The target was a SAM-dependent DNA methyltransferase from Hyphomicrobiales, possibly a single domain of it.

Target sequence: MSIQIIEREPTAAPRKSGIGAAMAGGKRGDGTTRPRQKDDWYPTPAEVTQALLGVLDVDGPVWEPCCGDGSLAEVIANAGHEVVGTDLVDRGYGMGHGKDFDVTRAKRLLAPNVITNPPFNIAAEIIEHLMGLNPDMMALLLKSTYWHAAERTPLFNRYPPSRIISLTWRVDFLNLKRPTMEVSWFVWEKDHKGPTTYELVGRPGGPKRRRGRPKGY

Starting minibinder: MVSEVLAEFKSNSPRTLRGKKLFEEFYEKNKDLPREKAIIKFLVFADDNGFPLTMIKFILKKILKRPGTIDYFALNKFLDFGEARRLEKQ

Predicted starting complex, target first:
Amino acid sequence: MSIQIIEREPTAAPRKSGIGAAMAGGKRGDGTTRPRQKDDWYPTPAEVTQALLGVLDVDGPVWEPCCGDGSLAEVIANAGHEVVGTDLVDRGYGMGHGKDFDVTRAKRLLAPNVITNPPFNIAAEIIEHLMGLNPDMMALLLKSTYWHAAERTPLFNRYPPSRIISLTWRVDFLNLKRPTMEVSWFVWEKDHKGPTTYELVGRPGGPKRRRGRPKGY
Amino acid sequence: MVSEVLAEFKSNSPRTLRGKKLFEEFYEKNKDLPREKAIIKFLVFADDNGFPLTMIKFILKKILKRPGTIDYFALNKFLDFGEARRLEKQ
Repeated sequence: MSIQIIEREPTAAPRKSGIGAAMAGGKRGDGTTRPRQKDDWYPTPAEVTQALLGVLDVDGPVWEPCCGDGSLAEVIANAGHEVVGTDLVDRGYGMGHGKDFDVTRAKRLLAPNVITNPPFNIAAEIIEHLMGLNPDMMALLLKSTYWHAAERTPLFNRYPPSRIISLTWRVDFLNLKRPTMEVSWFVWEKDHKGPTTYELVGRPGGPKRRRGRPKGY
Repeated sequence: MVSEVLAEFKSNSPRTLRGKKLFEEFYEKNKDLPREKAIIKFLVFADDNGFPLTMIKFILKKILKRPGTIDYFALNKFLDFGEARRLEKQ
């Protein structure tokens, strides 16, 4: 019996944005297909980050290593946290860009807390690498079904999240009313013990008060 | 006094408490050094102990009171290229 080694040519395909890129190319409500945006990048809606901060106490500075145009980082900064934004690509926000700030090769934490919406194709690399740097807290925005994959079982057994915080609305990343996506914040907390908890969080500043008499209290 | 230096740390997070303890050890060993030498030794110490860049910058500005502007890009490259370790050598 001989063992064959299949040599494969290196891929040069660029990394894509996470959840935003996955939603590109959806259909309109009239059945026509919308064109995919050329750069495959979309900002994180502010309400998504606001929902996290409504249920997660963050102590100290935050690193946003996939900061894009700063949509996520600016919400955190407006909440009163020092934020260090970095990205492989300069999209008009951040304190460091390019290869020297590739999160998957970082030699140290830039801040004790990490909050980001990572490109889908590198989310597993980010978890593996950054958990090795032992952050105080790390929160990644991922599809709610991200960990429903057999090939990811070893990763999540090695680095179980402390909390899964599912958004109770479908997020419109394109601001086109469709397509939308179910997403959750996957949270790792230093020295967490015990099982992963599962929680729900509602849209912040949700629908205005319904018409009619308020209930008494 | 060492208590006055440590008072700049306001958070009680586990990272901050560990950083305070490690910095206290550094401070006691190095308090008689000239500021520039103390800064170089601190950078090597902090990198060896896994201090986040935000904590390194905080200590440089608020505690060691290094004059001038420090940005994260320059600090990160200074550590990555081993310049602090080169300058620490006698």

All structures were modelled, and whether an edit strengthened, weakened or maintained binding was decided by computation, not measurement.

The first mutant, p.Ile63Gln, came out far behind the starting design in the prediction. Ile63, in the binder's helix 4, had no stable contact with the target, yet with glutamine the complex could not be modelled reliably. The polar side chain may have disturbed the binder's own hydrophobic packing.

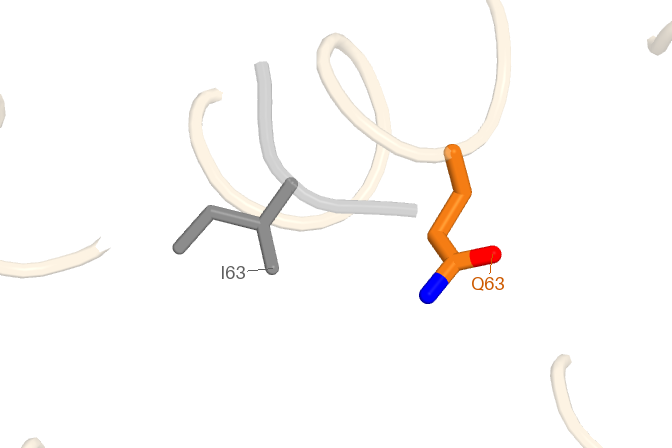
p.Ile63Gln overlaid on the earlier pose, with the old side chain gray, the new one orange, and no target residue (blue in other close-ups) near enough to draw. Throughout, dashed lines are the polar contacts of just the one model drawn; the description keeps to bonds found in a majority of the models.

The edit p.Phe9Tyr was predicted to boost binding greatly. In this binder loop, phenylalanine had made no lasting target contact, whereas tyrosine rested against target Pro61. Aromatic rings pair well with proline, and the added hydroxyl may have favored a placement that allowed this. Although binder Leu53 lost its contact with target Arg108, the mutant became the best design so far.

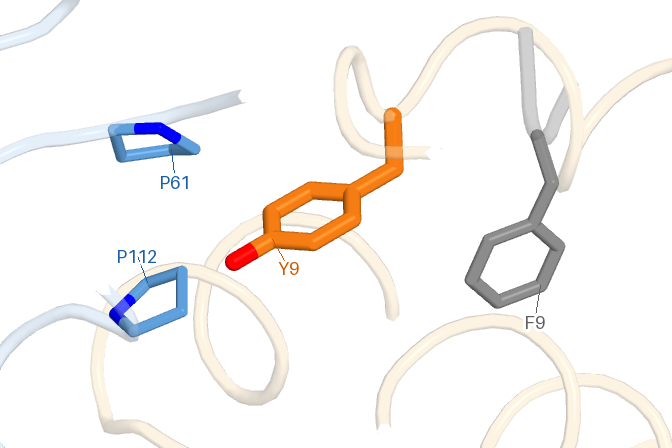
p.Phe9Tyr beside target Pro61 and Pro112, with the old binder overlaid on the new pose.

With p.Tyr72Glu, predicted binding fell sharply. Tyr72, in the binder's helix 5, had hydrogen-bonded to target Glu82 and lain against Val84 and Met95; the mutant had no dependable binding arrangement. Losing the ring and bringing a negative charge toward Glu82 could both have contributed in this design.

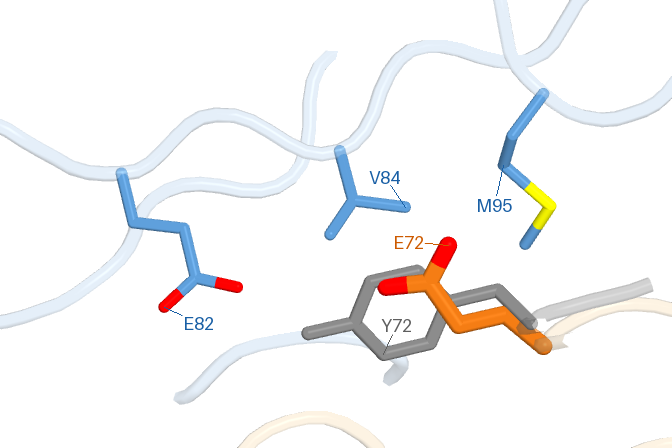
p.Tyr72Glu with target Glu82, Val84 and Met95.

The p.Leu43Gln mutant finished well behind in the prediction. Leu43, in the binder's helix 3, had no regular partner on the target, but glutamine left the binder's placement uncertain. As at position 63, a hydrophobic side chain may have been needed to support the fold.

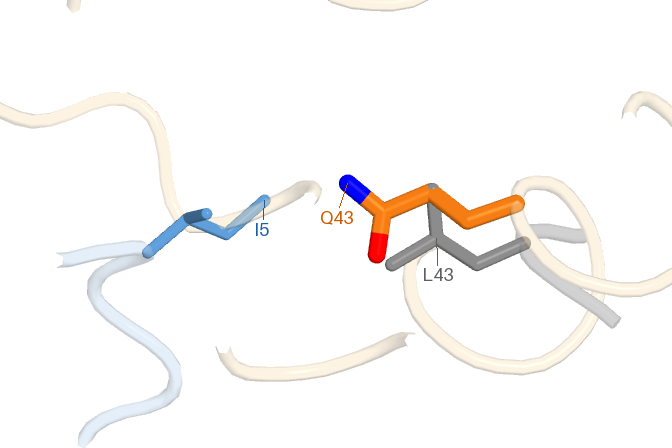
p.Leu43Gln overlaid on the earlier pose, near target Ile5.

Next, p.Pro14Phe was predicted to diminish binding severely. Pro14, at the start of the binder's helix 2, had only grazed target Asp191, and no trustworthy complex emerged with phenylalanine. Proline often suits a helix's first turn, and replacing it may have unsettled the neighboring binder residues Ser13 and Arg15, both part of the starting interface.

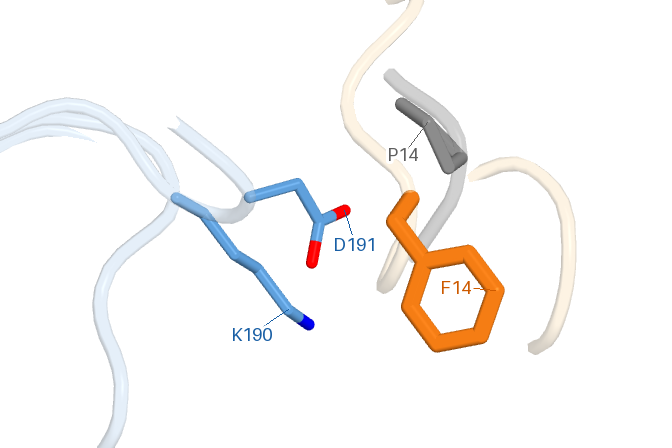
p.Pro14Phe overlaid on the earlier pose, near target Lys190 and Asp191.

The mutant carrying p.Phe73Gln came out ahead in the prediction. Both side chains at this helix 5 position leaned on target Phe101, so that contact did not require a ring. Elsewhere, binder Leu53 regained target Arg108, binder Asn76 hydrogen-bonded to the backbone of target Asp100, and binder Leu87 met target Met1. The slimmer, polar glutamine may have let the helix settle better. The edit joined Tyr9 in the best design so far.

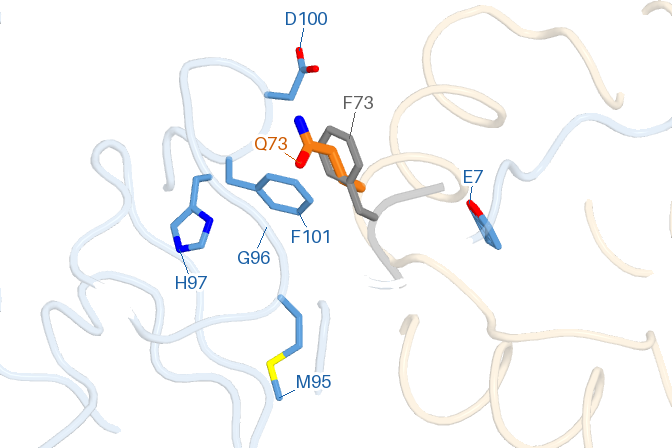
p.Phe73Gln among target Glu7, Met95, Gly96, His97, Asp100 and Phe101.

Tried on this updated design, p.Tyr72Glu came out far behind in the prediction. Binder Tyr72 now touched target Val84 and Met95 without the hydrogen bond to Glu82, and glutamate again gave no reliable complex. Loss of that bond therefore could not be the whole explanation.

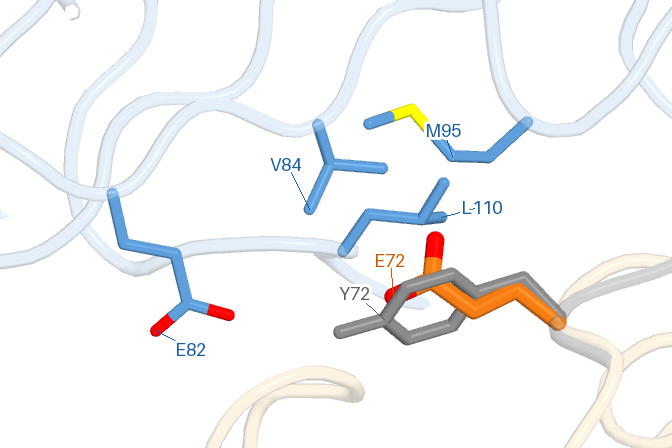
p.Tyr72Glu overlaid on the earlier pose, with target Glu82, Val84, Met95 and Leu110.

Predicted binding dropped steeply with p.Arg66Met. Arg66, in a binder loop, had just brushed target Ile5, and methionine held no target contact. Binder Gln73 and Lys77 gained contacts with target Asp100, while binder Asn76, Phe78 and Leu87 lost theirs with the target's Asp100 backbone, Ile5 and Met1, respectively. The effect appeared to be indirect.

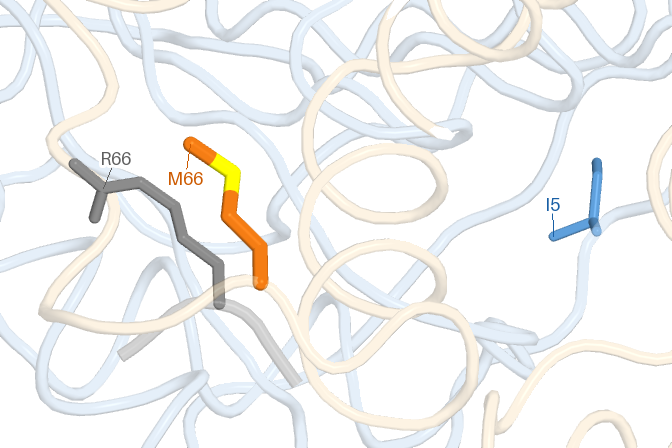
p.Arg66Met near target Ile5.

The edit p.Asp80Gly was predicted to diminish binding substantially. Asp80, in the binder's helix 5, had formed a salt bridge with target Arg108 and lain against Lys107. Glycine offered only a backbone hydrogen bond to Lys107, and the contacts with target Ile5 and Met1 also disappeared. The lost charge pairing and glycine's tendency to loosen helices were both plausible causes.

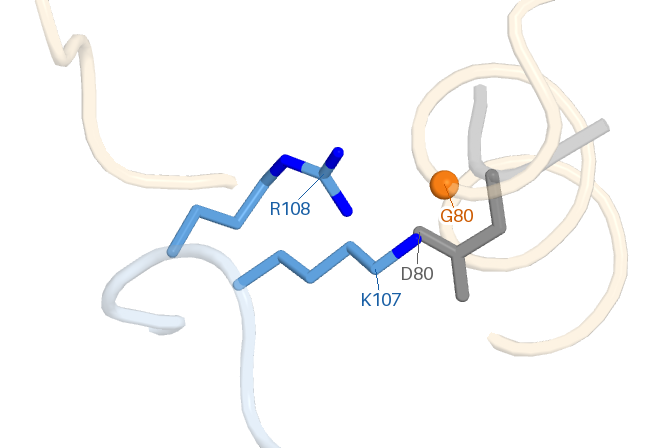
p.Asp80Gly with target Lys107 and Arg108.

The p.Arg66Phe mutant fell behind in the prediction. Phenylalanine did not retain even the arginine's glancing contact with target Ile5, and binder Leu53, Asn76 and Leu87 each lost a target contact. Like methionine, it put a hydrophobic group in a loop that perhaps preferred a charged one.

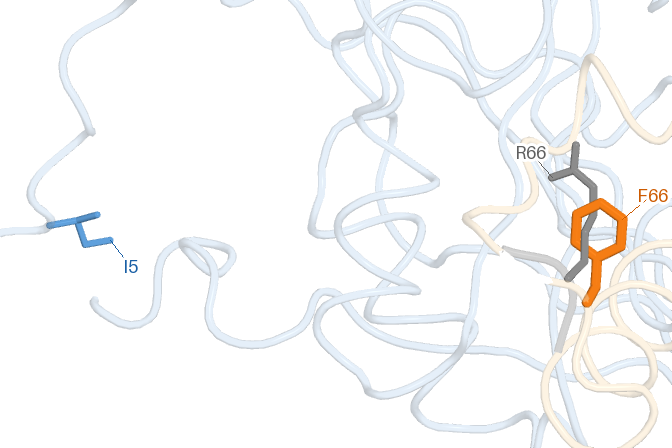
p.Arg66Phe near target Ile5.

For p.Ser11Ala, the prediction was a large loss of binding. Ser11, in a binder loop, had only skimmed target Asp59, Gly60 and Pro61, yet with alanine no convincing complex was found. The serine hydroxyl may have helped shape the loop that presented binder Tyr9 and Ser13.

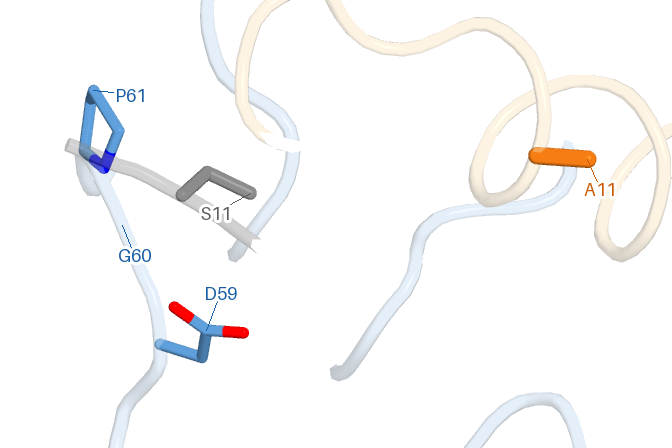
p.Ser11Ala overlaid on the earlier pose, with target Asp59, Gly60 and Pro61.

The edit p.Phe81Asn was predicted to boost binding. Neither side chain at this position in the binder's helix 5 consistently reached the target, and the only other difference was that binder Phe78 left target Ile5. The contacts thus did not explain the gain. The mutant, carrying Tyr9, Gln73 and Asn81, became the best design so far.

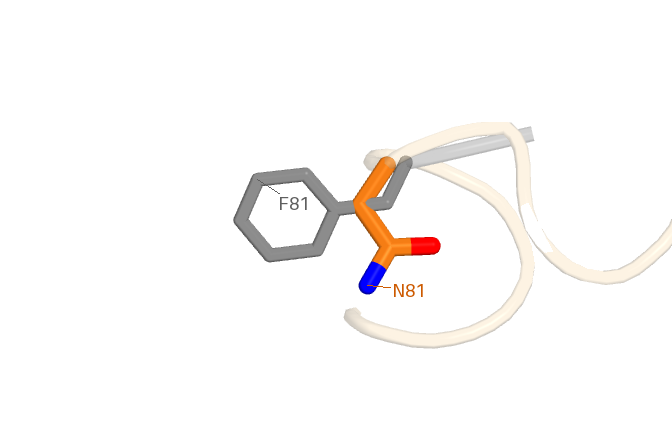
p.Phe81Asn, with no target residue near enough to draw.

The p.Leu79Arg mutant trailed by a wide margin in the prediction. Leu79, in the binder's helix 5, had nestled against target Arg108, and the mutant could not be placed with confidence. The edit probably replaced a snug nonpolar contact with repulsion between two positive charges.

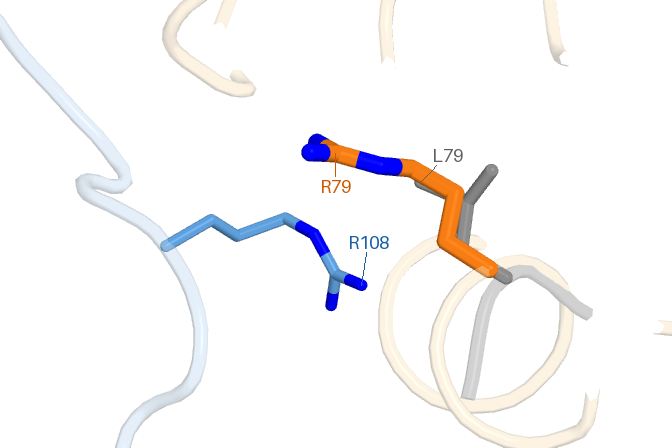
p.Leu79Arg overlaid on the earlier pose, beside target Arg108.

Repeated with Asn81 in place, p.Asp80Gly came out far behind in the prediction. The binder again traded its salt bridge with target Arg108 for a backbone hydrogen bond to target Lys107. No other contacts changed this time, which strengthened the case that the aspartate itself mattered.

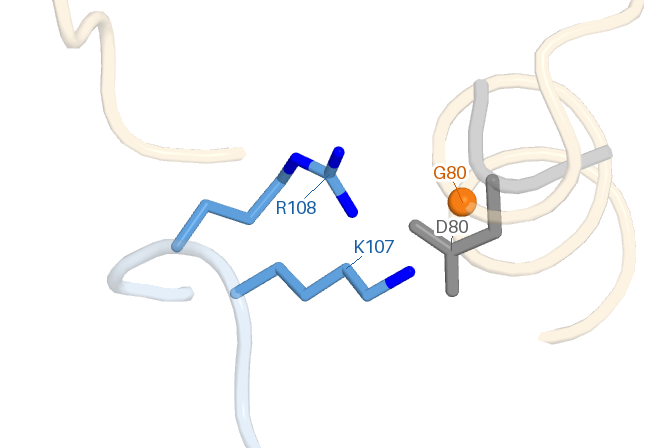
p.Asp80Gly beside target Lys107 and Arg108.

On the same design, p.Tyr72Glu came out roughly level in the prediction. Glutamate kept the tyrosine's contact with target Met95, lost Val84 and sat near the like-charged Glu82. Binder Thr54 gained contact with target Glu82 and binder Asp80 with target Lys107, while Leu53 lost target Arg108 and Thr54 lost a hydrogen bond to the target's Leu110 backbone. The cost of this edit apparently depended on the rest of the binder, though the contacts did not show why it was tolerated alongside Asn81. Tyr72 was retained.

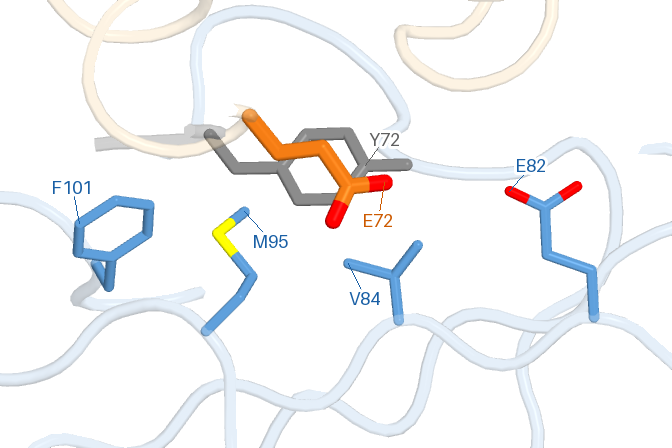
p.Tyr72Glu with target Glu82, Val84, Met95 and Phe101.

When p.Arg66Met was applied to this design, it was predicted to diminish binding. Neither arginine nor methionine engaged the target here, but binder Pro52 lost its contact with target Leu109. This again suggested an indirect role for the loop arginine.

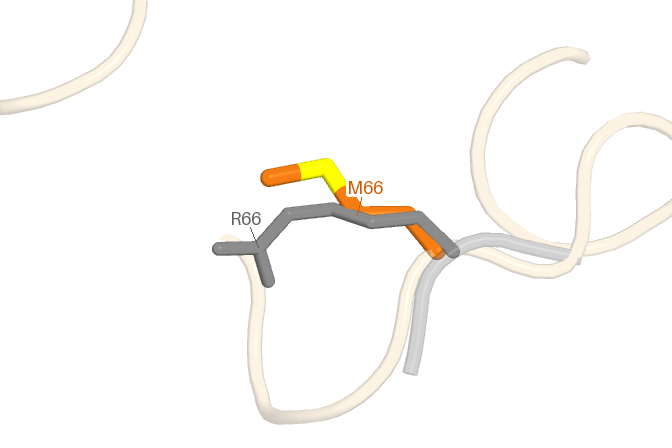
p.Arg66Met, with no target residue within drawing range.

The edit p.Arg35Gln left predicted binding essentially unchanged. Position 35, in the binder's helix 3, stayed clear of the target with either side chain. New contacts of binder Ile40 with target Ile3, and of binder Asp71 with target Ile6 and Glu7, brought no evident advantage, and the edit was not kept.

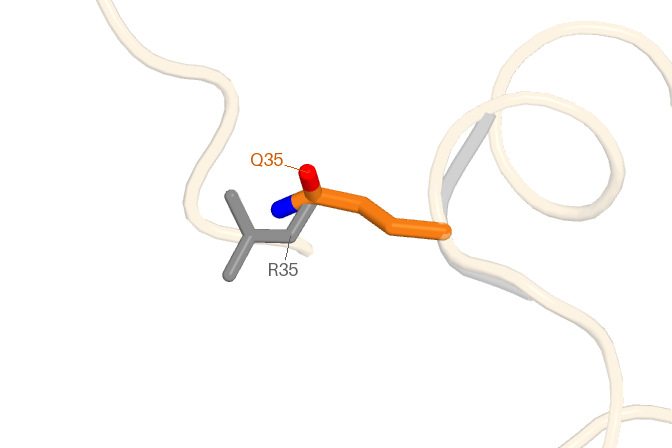
p.Arg35Gln with the old binder overlaid on the new pose and no target residue near enough to draw.

The p.Glu88Asp mutant about tied with the best design so far in the prediction. It shortened an acidic side chain in the binder's helix 6 while preserving its charge, and neither version had a stable target contact. Glu88 stayed.

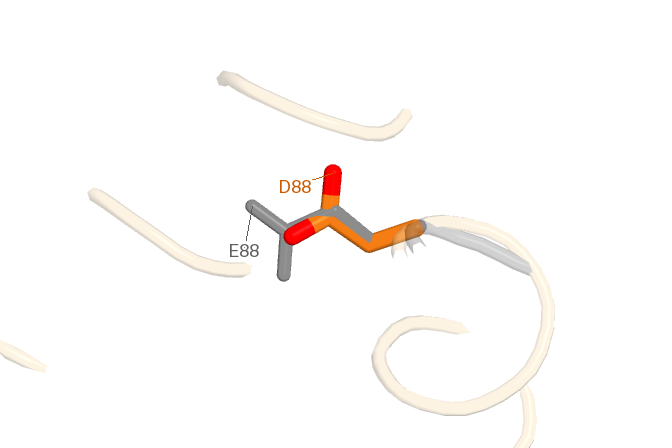
p.Glu88Asp with the old binder overlaid on the new pose and no target residue within drawing range.

The best design overall combined p.Phe9Tyr, p.Phe73Gln and p.Phe81Asn. It came out far ahead of the start in the prediction, with a confidently modelled interface.

Final sequence: MVSEVLAEYKSNSPRTLRGKKLFEEFYEKNKDLPREKAIIKFLVFADDNGFPLTMIKFILKKILKRPGTIDYQALNKFLDNGEARRLEKQ

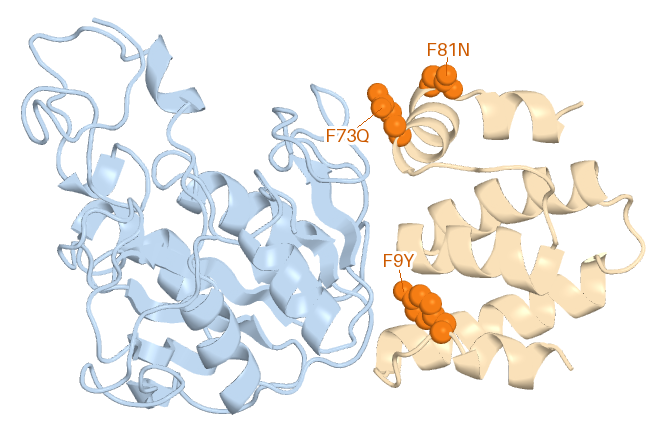
The final complex, with the target pale blue, the binder pale orange and the side chains that differ from the start as orange spheres.

The predictions favored a binder that surrounded target Arg108 with acidic Asp47 and Asp80, polar Asn76, and nonpolar Leu53 and Leu79. Beside these, binder Pro52, Leu53 and Thr54 covered the target loop from Leu109 to Pro112, with backbone hydrogen bonds to Leu109 and Leu110. Binder Arg15 paired with target Asp136, and binder Lys10, Asn12 and Ser13 hydrogen-bonded to target Asp59 and Gly60. Of these binder positions, only 79 and 80 were tested by edits.

The preferred side chains also included tyrosine at binder position 9 against target Pro61, glutamine at 73 against target Phe101, and asparagine at 81, off the interface. Tyrosine at 72, against target Val84 and Met95, was the safer choice, since glutamate was tolerated in only one of three backgrounds. The predictions argued against a positive charge at binder position 79, glycine at 80, glutamine in place of Leu43 or Ile63, and hydrophobic replacements for Arg66. They also favored keeping Ser11 and Pro14, which mattered despite having little direct contact with the target.